The target is the proteolytic subunit of the bacterial ATP-dependent Clp protease.

Target sequence: MPLIPYVVEKSGREERAMDIYSRLLVDRIVILGSGINDEVANNIVAQMLYLQSDDAKSDIHLYINSPGGSVTAGMAIYDTMQFVTCDVSTYCLGQCASMGAVLLAAGAAGKRHALPNSRIMIHQPLAGMEGTAEDILIHATEYKKTKDKLNGILAKHTGQTLEQLQQDTDRDNFMSAEEALEYKMVDKIIEHMPGK

Starting minibinder: GEKMSISSFSEEEKELIRKWLPQVEEDIKSGEVSEGLTKAELPAYLYILAHFITQVLKHGGDPEELERLYKMFQQAAKQFREQ

A model of the two together, with the target as the first chain:
């Protein structure tokens, strides 16, 4: 089982031990640092809703280092980002691939960031198809609906046309931080921790 | 609905989630949030509510149901902050 570091804070006469992720949450920092599945999505959603209930106006800071994963799980995170009234600032570090790139682009306008050596990747979703010919047709239809929905979301947040995105996601499309800025996946490249 | 995933939780966390799942389901039906949950129980309660919120989002995102579940989430989160 991996070790999660603990930090100790002193407040008055008390000392409180908490894991590092809980301590970051006090600062409204949420980490998506893994592939995306239902359990990860439930945890991210819970954290964002908790921060919203705590302060409906202060930014939520979503740090993303993710290869992507389940589209339906990622969509729950996406919808929650749009649902809360806090601005969600997004930060790509390491990689933001597939659904991870969608979530990066979905940050509040002007508050989407890439660190200089990050890699952003967009592509069309890919799924295996098994079963009868009718089963395959049903799955292909749902796949196309999902693809169109994801491209619509990317178009909304990047300003690229649907036609452009259909072309650019036909194959894996890897972008440097600078290319992601030009494509409008992010608003700025940050080299250093922002000032307070 | 879809079965709630808990595979990466510790056994202690899994036991709390399994214990509280039926009660949270009843609370959702009644609209009344359980009171008196401990610091150890409240994260499980909140996780279960988040699961049901994500299920609503996956299945159409009915605004009235989301608002109702979020109000319950707020009430439970308030208990956690006040401990």
């Amino acid at each position: 089982m991996p070790l999660i570091p603990y930090v100790v804070e002193k407040s008055g006469r008390e000392e409180r031990a908490m894991d590092i992720y809980s301590r970051l949450l006090v600062d409204r920092i949420v980490i998506l640092g893994s592939g995306i599945n239902d359990e990860v999505a439930n945890n991210i959603v819970a954290q964002m809703l908790y921060l919203q209930s705590d302060d409906a106006k202060s930014d939520i800071h979503l740090y993303i280092n993710s290869p992507g994963g389940s589209v339906t799980a990622g969509m729950a995170i996406y919808d929650t980002m749009q649902f809360v009234t806090c601005d969600v600032s997004t930060y790509c570090l390491g990689q933001c691939a597939s659904m991870g790139a969608v979530l990066l682009a979905a940050g509040a306008a002007g508050k989407r960031h890439a660190l200089p050596n990050s890699r952003i990747m967009i592509h069309q979703p890919l799924a295996g198809m098994e079963g009868t010919a009718e089963d395959i047709l049903i799955h292909a239809t749902e796949y196309k609906k999902t693809k169109d929905k994801l491209n619509g979301i990317l178009a909304k947040h990047t300003g690229q046309t649907l036609e452009q995105l259909q072309q650019d996601t036909d194959r894996d499309n890897f972008m440097s931080a600078e290319e992601a800025l030009e494509y409008k996946m992010v608003d700025k490249i940050i080299e250093h921790m922002p000032g307070k | 609905g879809e079965k709630m995933s808990i595979s990466s939780f510790s056994e202690e966390e899994k036991e709390l989630i399994r214990k509280w799942l039926p009660q949270v389901e009843e609370d959702i039906k009644s609209g009344e949030v359980s009171e008196g949950l401990t610091k150890a129980e409240l994260p499980a309660y909140l996780y279960i509510l988040a699961h049901f919120i994500t299920q609503v989002l996956k299945h159409g995102g009915d605004p009235e149901e989301l608002e109702r579940l979020y109000k319950m989430f707020q009430q439970a989160a308030k208990q956690f902050r006040e401990q």

Every structure and binding outcome here comes from prediction, and none has been measured.

## Design 1: P43->S

P43, in the binder's second helix, makes no steady contact with the target. With P43->S, the binder is predicted to bind more loosely than the starting design, and no reliable binding pose emerges. The contacts do not explain this, though proline's rigid backbone may help shape the helix.

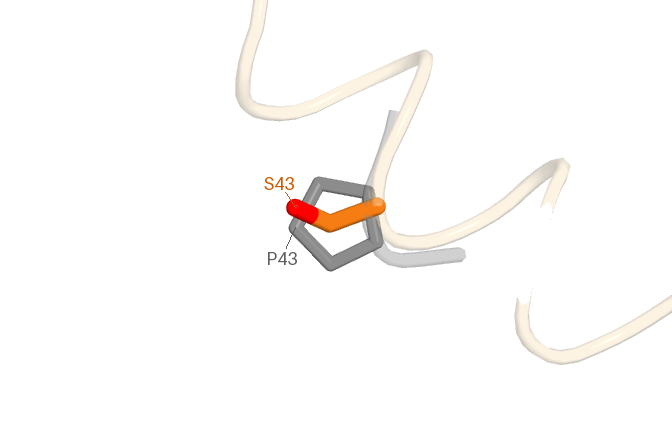
P43->S has no target residue near enough to draw; in the close-ups, old side chains are gray, new ones orange and target residues blue. Here and below, any dashes link polar atoms that lie close in one sampled model; only those that persist from model to model count as bonds in the text.

## Design 2: Y70->V

Y70, in the binder's third helix, rests against target L49, Q52 and F83. The predicted effect of Y70->V is strongly unfavorable, and the binder's placement becomes uncertain. Valine is probably too short to cover the largely hydrophobic patch that the ring spans.

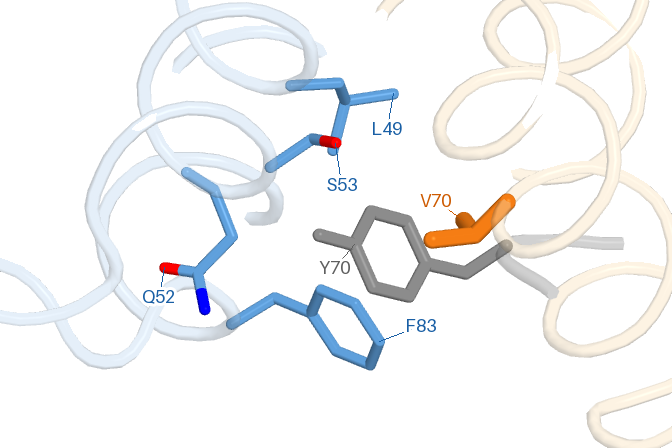
Y70->V beside target L49, Q52, S53 and F83.

## Design 3: Y47->F

Binder Y47, in the second helix, lies against target N42 and N43 and hydrogen-bonds to N42. The Y47->F change sharply decreases predicted affinity, leaving no dependable pose. Phenylalanine lacks only the hydroxyl, which suggests that this polar patch needs a hydrogen-bonding partner as well as a ring.

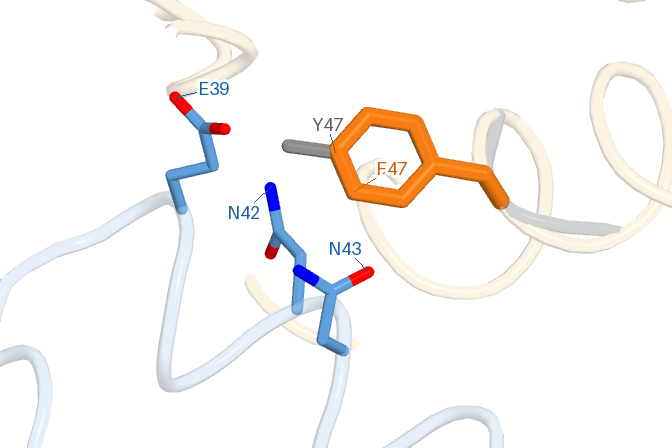
Y47->F, overlaid on the earlier pose, near target E39, N42 and N43.

## Design 4: Y47->N + L57->R

Along with Y47 and its contacts to target N42 and N43, this design replaces L57, which touches target A76 and D79 from the same helix. The computed effect of Y47->N + L57->R is strongly negative, and the complex is poorly defined. Asparagine may lack tyrosine's reach, and arginine may fit badly against A76, but their effects cannot be separated.

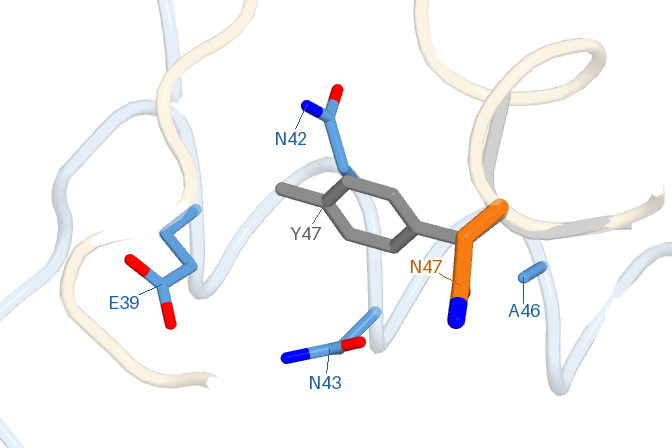
Y47->N, overlaid on the earlier pose, near target E39, N42, N43 and A46.

## Design 5: S7->I

S7, in the binder's N-terminal loop, makes a backbone hydrogen bond to target E39. With S7->I, the binder is expected to hold the target more loosely, and it finds no clear pose. Isoleucine has the same backbone groups, so its branched bulk may disturb the loop shape that presents them.

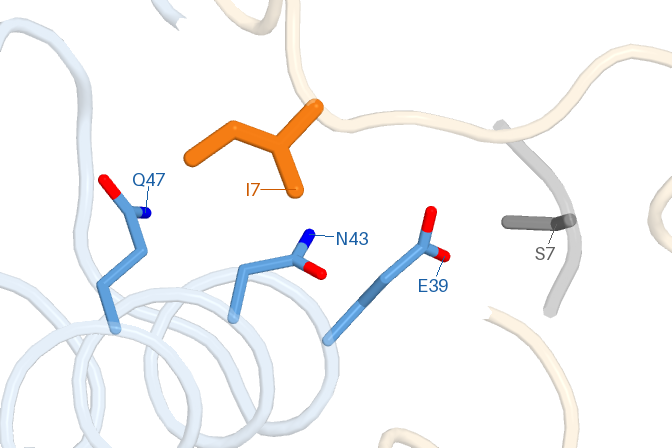
S7->I, overlaid on the earlier pose, near target E39, N43 and Q47.

## Design 6: K58->N + F73->T

Binder K58, in the second helix, forms a salt bridge with target D38 and touches T72. Binder F73, in the third, covers target A46, L49 and Y50. K58->N + F73->T is predicted to be highly unfavorable for binding, with no trustworthy pose. A charge and a large hydrophobic ring disappear together, and either loss could be responsible.

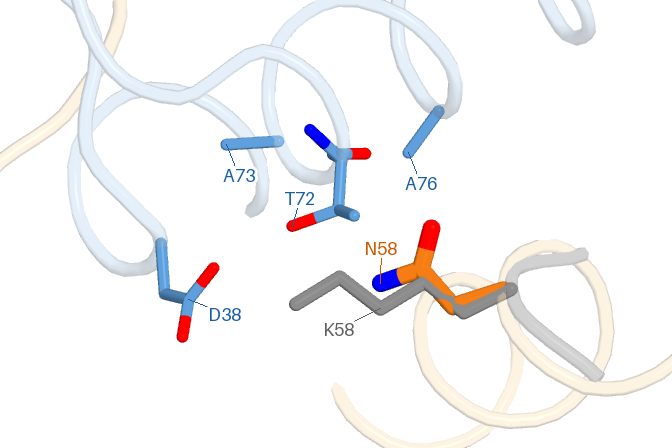
K58->N, overlaid on the earlier pose, near target D38, T72, A73 and A76.

## Design 7: S5->A + R81->S

S5, in the binder's N-terminal loop, hydrogen-bonds to target E39. R81, in its third helix, lies against target Y50 and D54 and hydrogen-bonds to S53. Together, S5->A + R81->S greatly decrease modelled affinity, and the pose is unresolved. Alanine has no hydroxyl and serine lacks arginine's length and charge, so both ends of the chain may lose their hold.

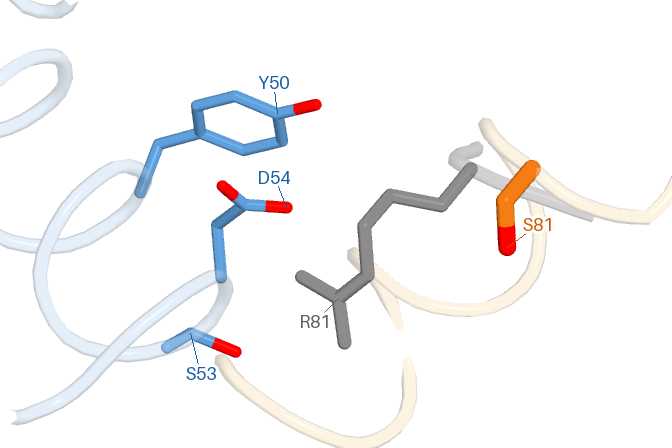
R81->S beside target Y50, S53 and D54.

## Design 8: F9->T

Binder F9, also in the N-terminal loop, only grazes target E39 and N43. The predicted effect of F9->T is negative, and the binder cannot be placed reliably. Such light contacts hardly account for this, so the ring may serve to support the loop.

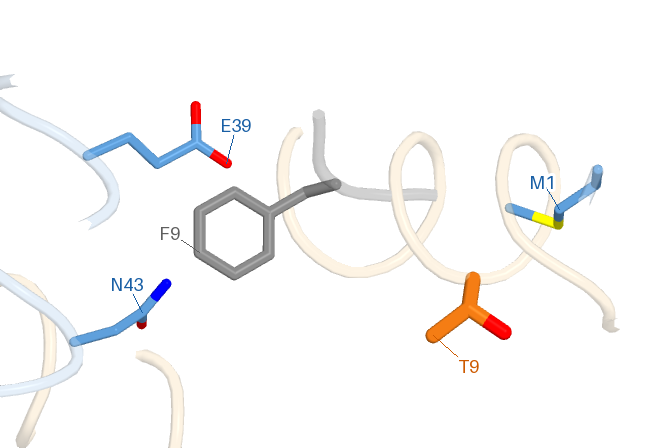
F9->T, overlaid on the earlier pose, near target M1, E39 and N43.

## Design 9: E2->R

E2, near the binder's N-terminus, sits close to target D38, which is also negative. With E2->R, the binder is predicted to bind more loosely and has no well-defined pose. Reversing the charge should relieve repulsion, so the known contacts leave this result unexplained.

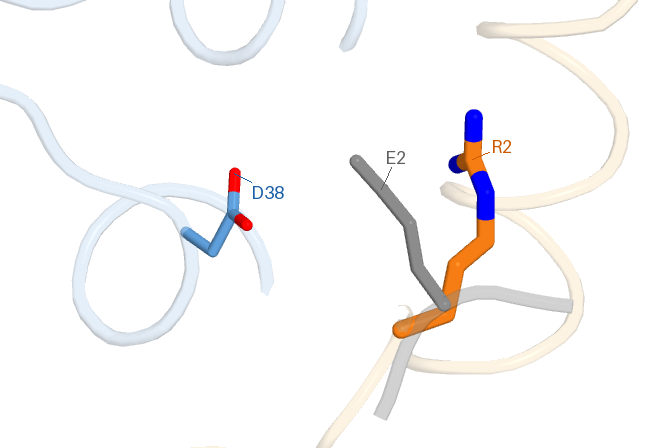
E2->R beside target D38.

## Design 10: S5->T + F9->D

Both mutations fall in the binder's N-terminal loop, where S5 hydrogen-bonds to target E39 and F9 brushes E39 and N43. The computed effect of S5->T + F9->D is very unfavorable, and no convincing pose remains. Threonine keeps a hydroxyl but adds a branch, while aspartate removes the ring and may repel E39. Neither can be blamed alone.

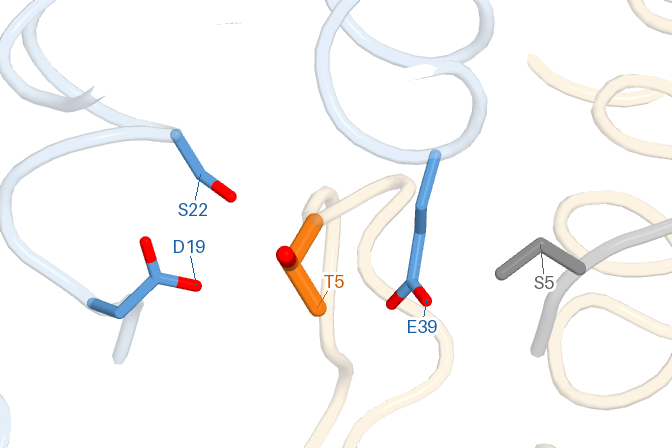
S5->T, overlaid on the earlier pose, near target D19, S22 and E39.

## Design 11: R81->K

This time binder R81, which contacts target Y50, S53 and D54, is replaced alone. The R81->K change leaves predicted affinity about the same. Lysine gives up Y50 and S53 but lies against D54, forming a salt bridge with it and a hydrogen bond to its backbone. These gains plausibly offset the losses. The starting design remains the best design so far.

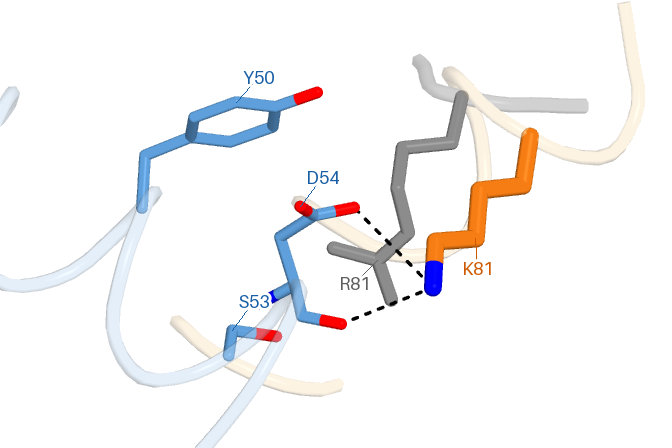
R81->K beside target Y50, S53 and D54.

## Design 12: L46->M + G61->R

Binder L46, in the second helix, scarcely reaches target Y50, and G61, in the loop after that helix, has no steady contact. The predicted effect of L46->M + G61->R is positive, making this the best design so far, and both mutations are kept.

M46 now nestles against target Y50. R61 forms a salt bridge with target D79, though it also approaches the positive K149, and binder Y70 loses touch with target Q52. Methionine's flexible reach and the new charge pair could each help, but neither is tested alone.

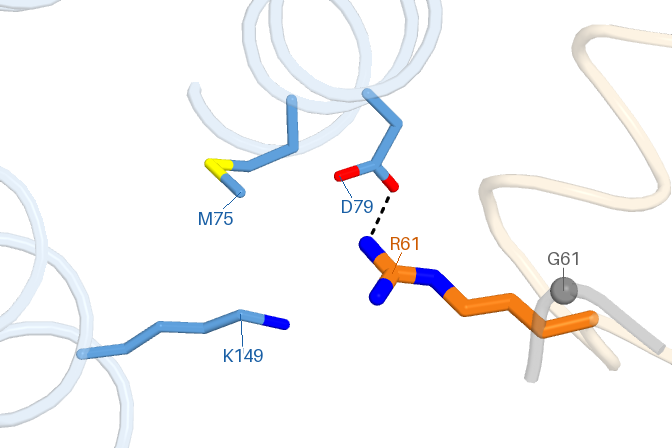
G61->R beside target M75, D79 and K149.

## Design 13: Q74->E

Q74, in the binder's third helix, makes only glancing contact with target S53. With Q74->E, the binder is predicted to bind more tightly than the best design so far, and the mutation is carried forward. Glutamate settles against S53 and hydrogen-bonds to it. The two side chains are similar in size, so the gain may come from the carboxylate being a stronger hydrogen-bond acceptor.

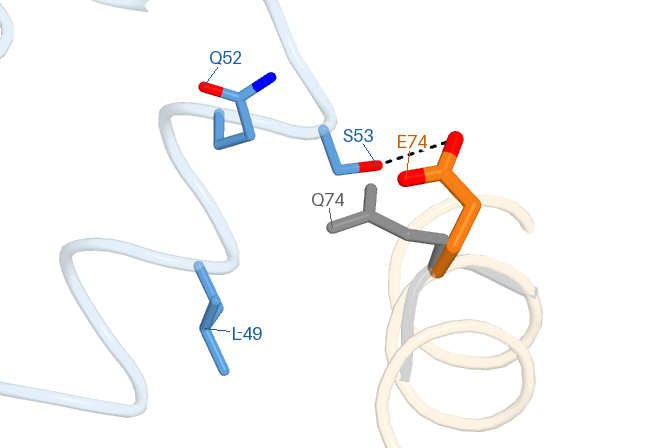
Q74->E beside target L49, Q52 and S53.

## Design 14: T54->V

Binder T54, in the second helix, hydrogen-bonds to target N42 and presses against N42, V45 and A76. The modelled effect of T54->V on binding is favorable, and it joins the best design so far.

Valine swaps the hydroxyl for a methyl group, keeping all three neighbors and adding target A41. The hydrogen bond disappears, as does one from binder H51 to N42. In a pocket lined mostly by alanine and valine, hydrophobic fit seems to be worth more than those bonds.

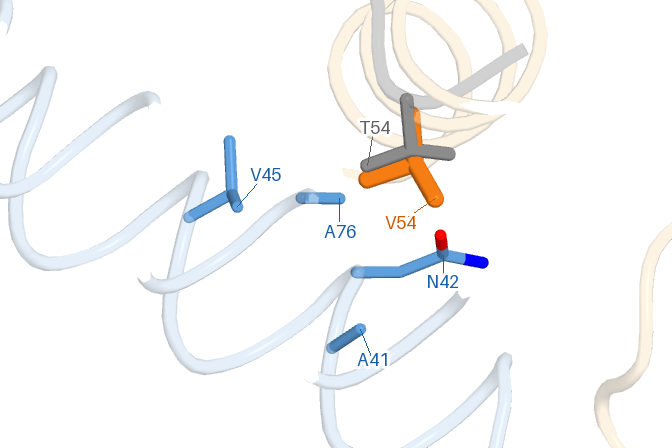
T54->V beside target A41, N42, V45 and A76.

## Design 15: S8->Q + R81->Y

Binder S8, in the N-terminal loop, hydrogen-bonds to target E39 through both backbone and side chain. Binder R81 lies along target Y50, S53 and D54, with a hydrogen bond to S53. S8->Q + R81->Y greatly decreases predicted affinity relative to the best design so far.

Q8 touches E39 but keeps only the backbone bond. Y81 retains all three neighbors without the S53 bond or a positive charge, and binder R61 no longer sits close to target K149. The lost polar interactions probably matter, though the cost cannot be divided between the mutations.

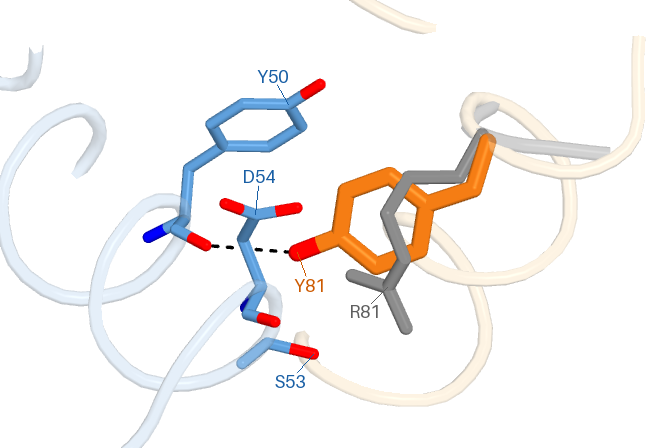
R81->Y beside target Y50, S53 and D54.

## Design 16: R81->Q

Binder R81 again starts out against target Y50, S53 and D54, with S8 intact. The expected effect of R81->Q on binding is negative, so it is not kept. Glutamine reaches only Y50, and the like-charge contact between binder K39 and target R16 also disappears. Since lysine was tolerated earlier, this position appears to favor a long, positive side chain that can reach D54.

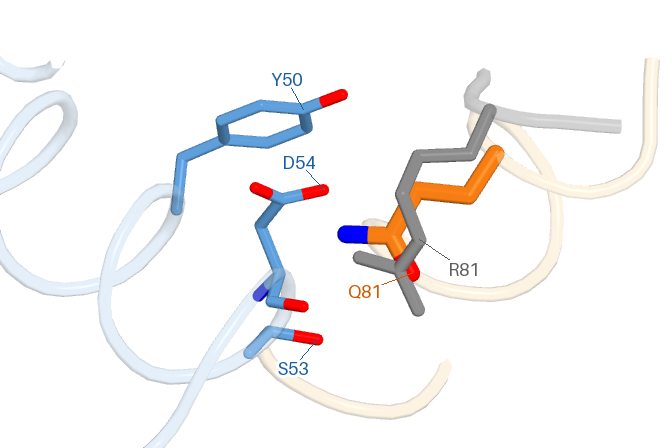
R81->Q beside target Y50, S53 and D54.

## Design 17: F9->I

In the best design so far, binder F9 rests on target E39. With F9->I, the binder is predicted to bind more loosely. Isoleucine still touches E39, but binder S5 and S7 lose their hydrogen bonds to it, and binder E2 is no longer near target D38. Together with the threonine result, this suggests that the ring holds the loop in position.

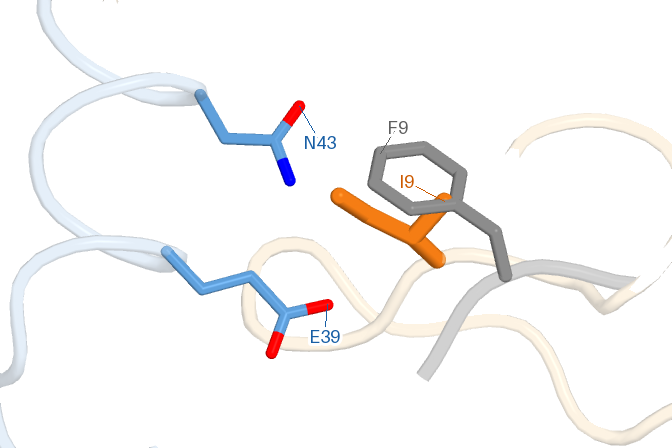
F9->I beside target E39 and N43.

## What the target wants

The best design overall is design 14, carrying L46->M + T54->V + G61->R + Q74->E. It is predicted to bind far better than the start, with a confidently modelled interface.

Final sequence: GEKMSISSFSEEEKELIRKWLPQVEEDIKSGEVSEGLTKAELPAYMYILAHFIVQVLKHGRDPEELERLYKMFEQAAKQFREQ

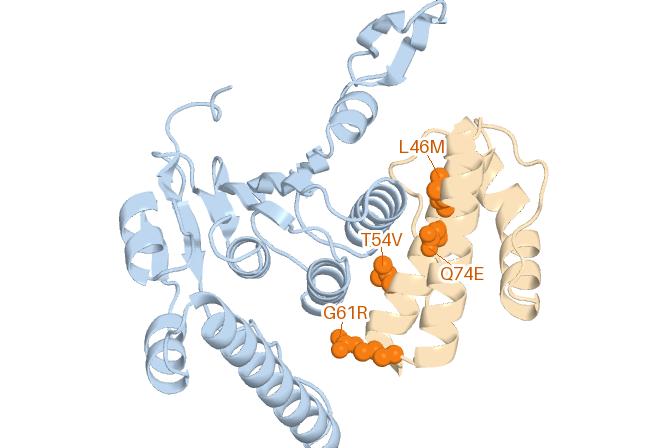
The final complex, with the target in pale blue, the binder in pale orange and the mutated side chains as orange spheres.

The predictions favor hydrophobic side chains against the target's helices: binder V54 in the pocket of A41, V45 and A76, and a large ring at binder position 70 over L49 and F83. Binder M46, F73, A77 and F80 surround target Y50, although their separate contributions are untested.

At polar sites, the predictions favor binder Y47 with its hydroxyl at target N42, glutamate at 74 against target S53, and arginine or lysine at 81 near target D54. E74 still touches S53 in the final model, but without its earlier hydrogen bond. Binder K58 and R61 pair with target D38 and D79, with support only from combined mutations. Target E39 is held by binder S5, S7 and S8, apparently braced by F9.

The predictions argue against shrinking the aromatic residues, removing Y47's hydroxyl, neutralizing position 81 or reworking the N-terminal loop, even to relieve E2's apparent charge clash. They also warn against assuming that a residue with little target contact, such as binder P43, is free to change.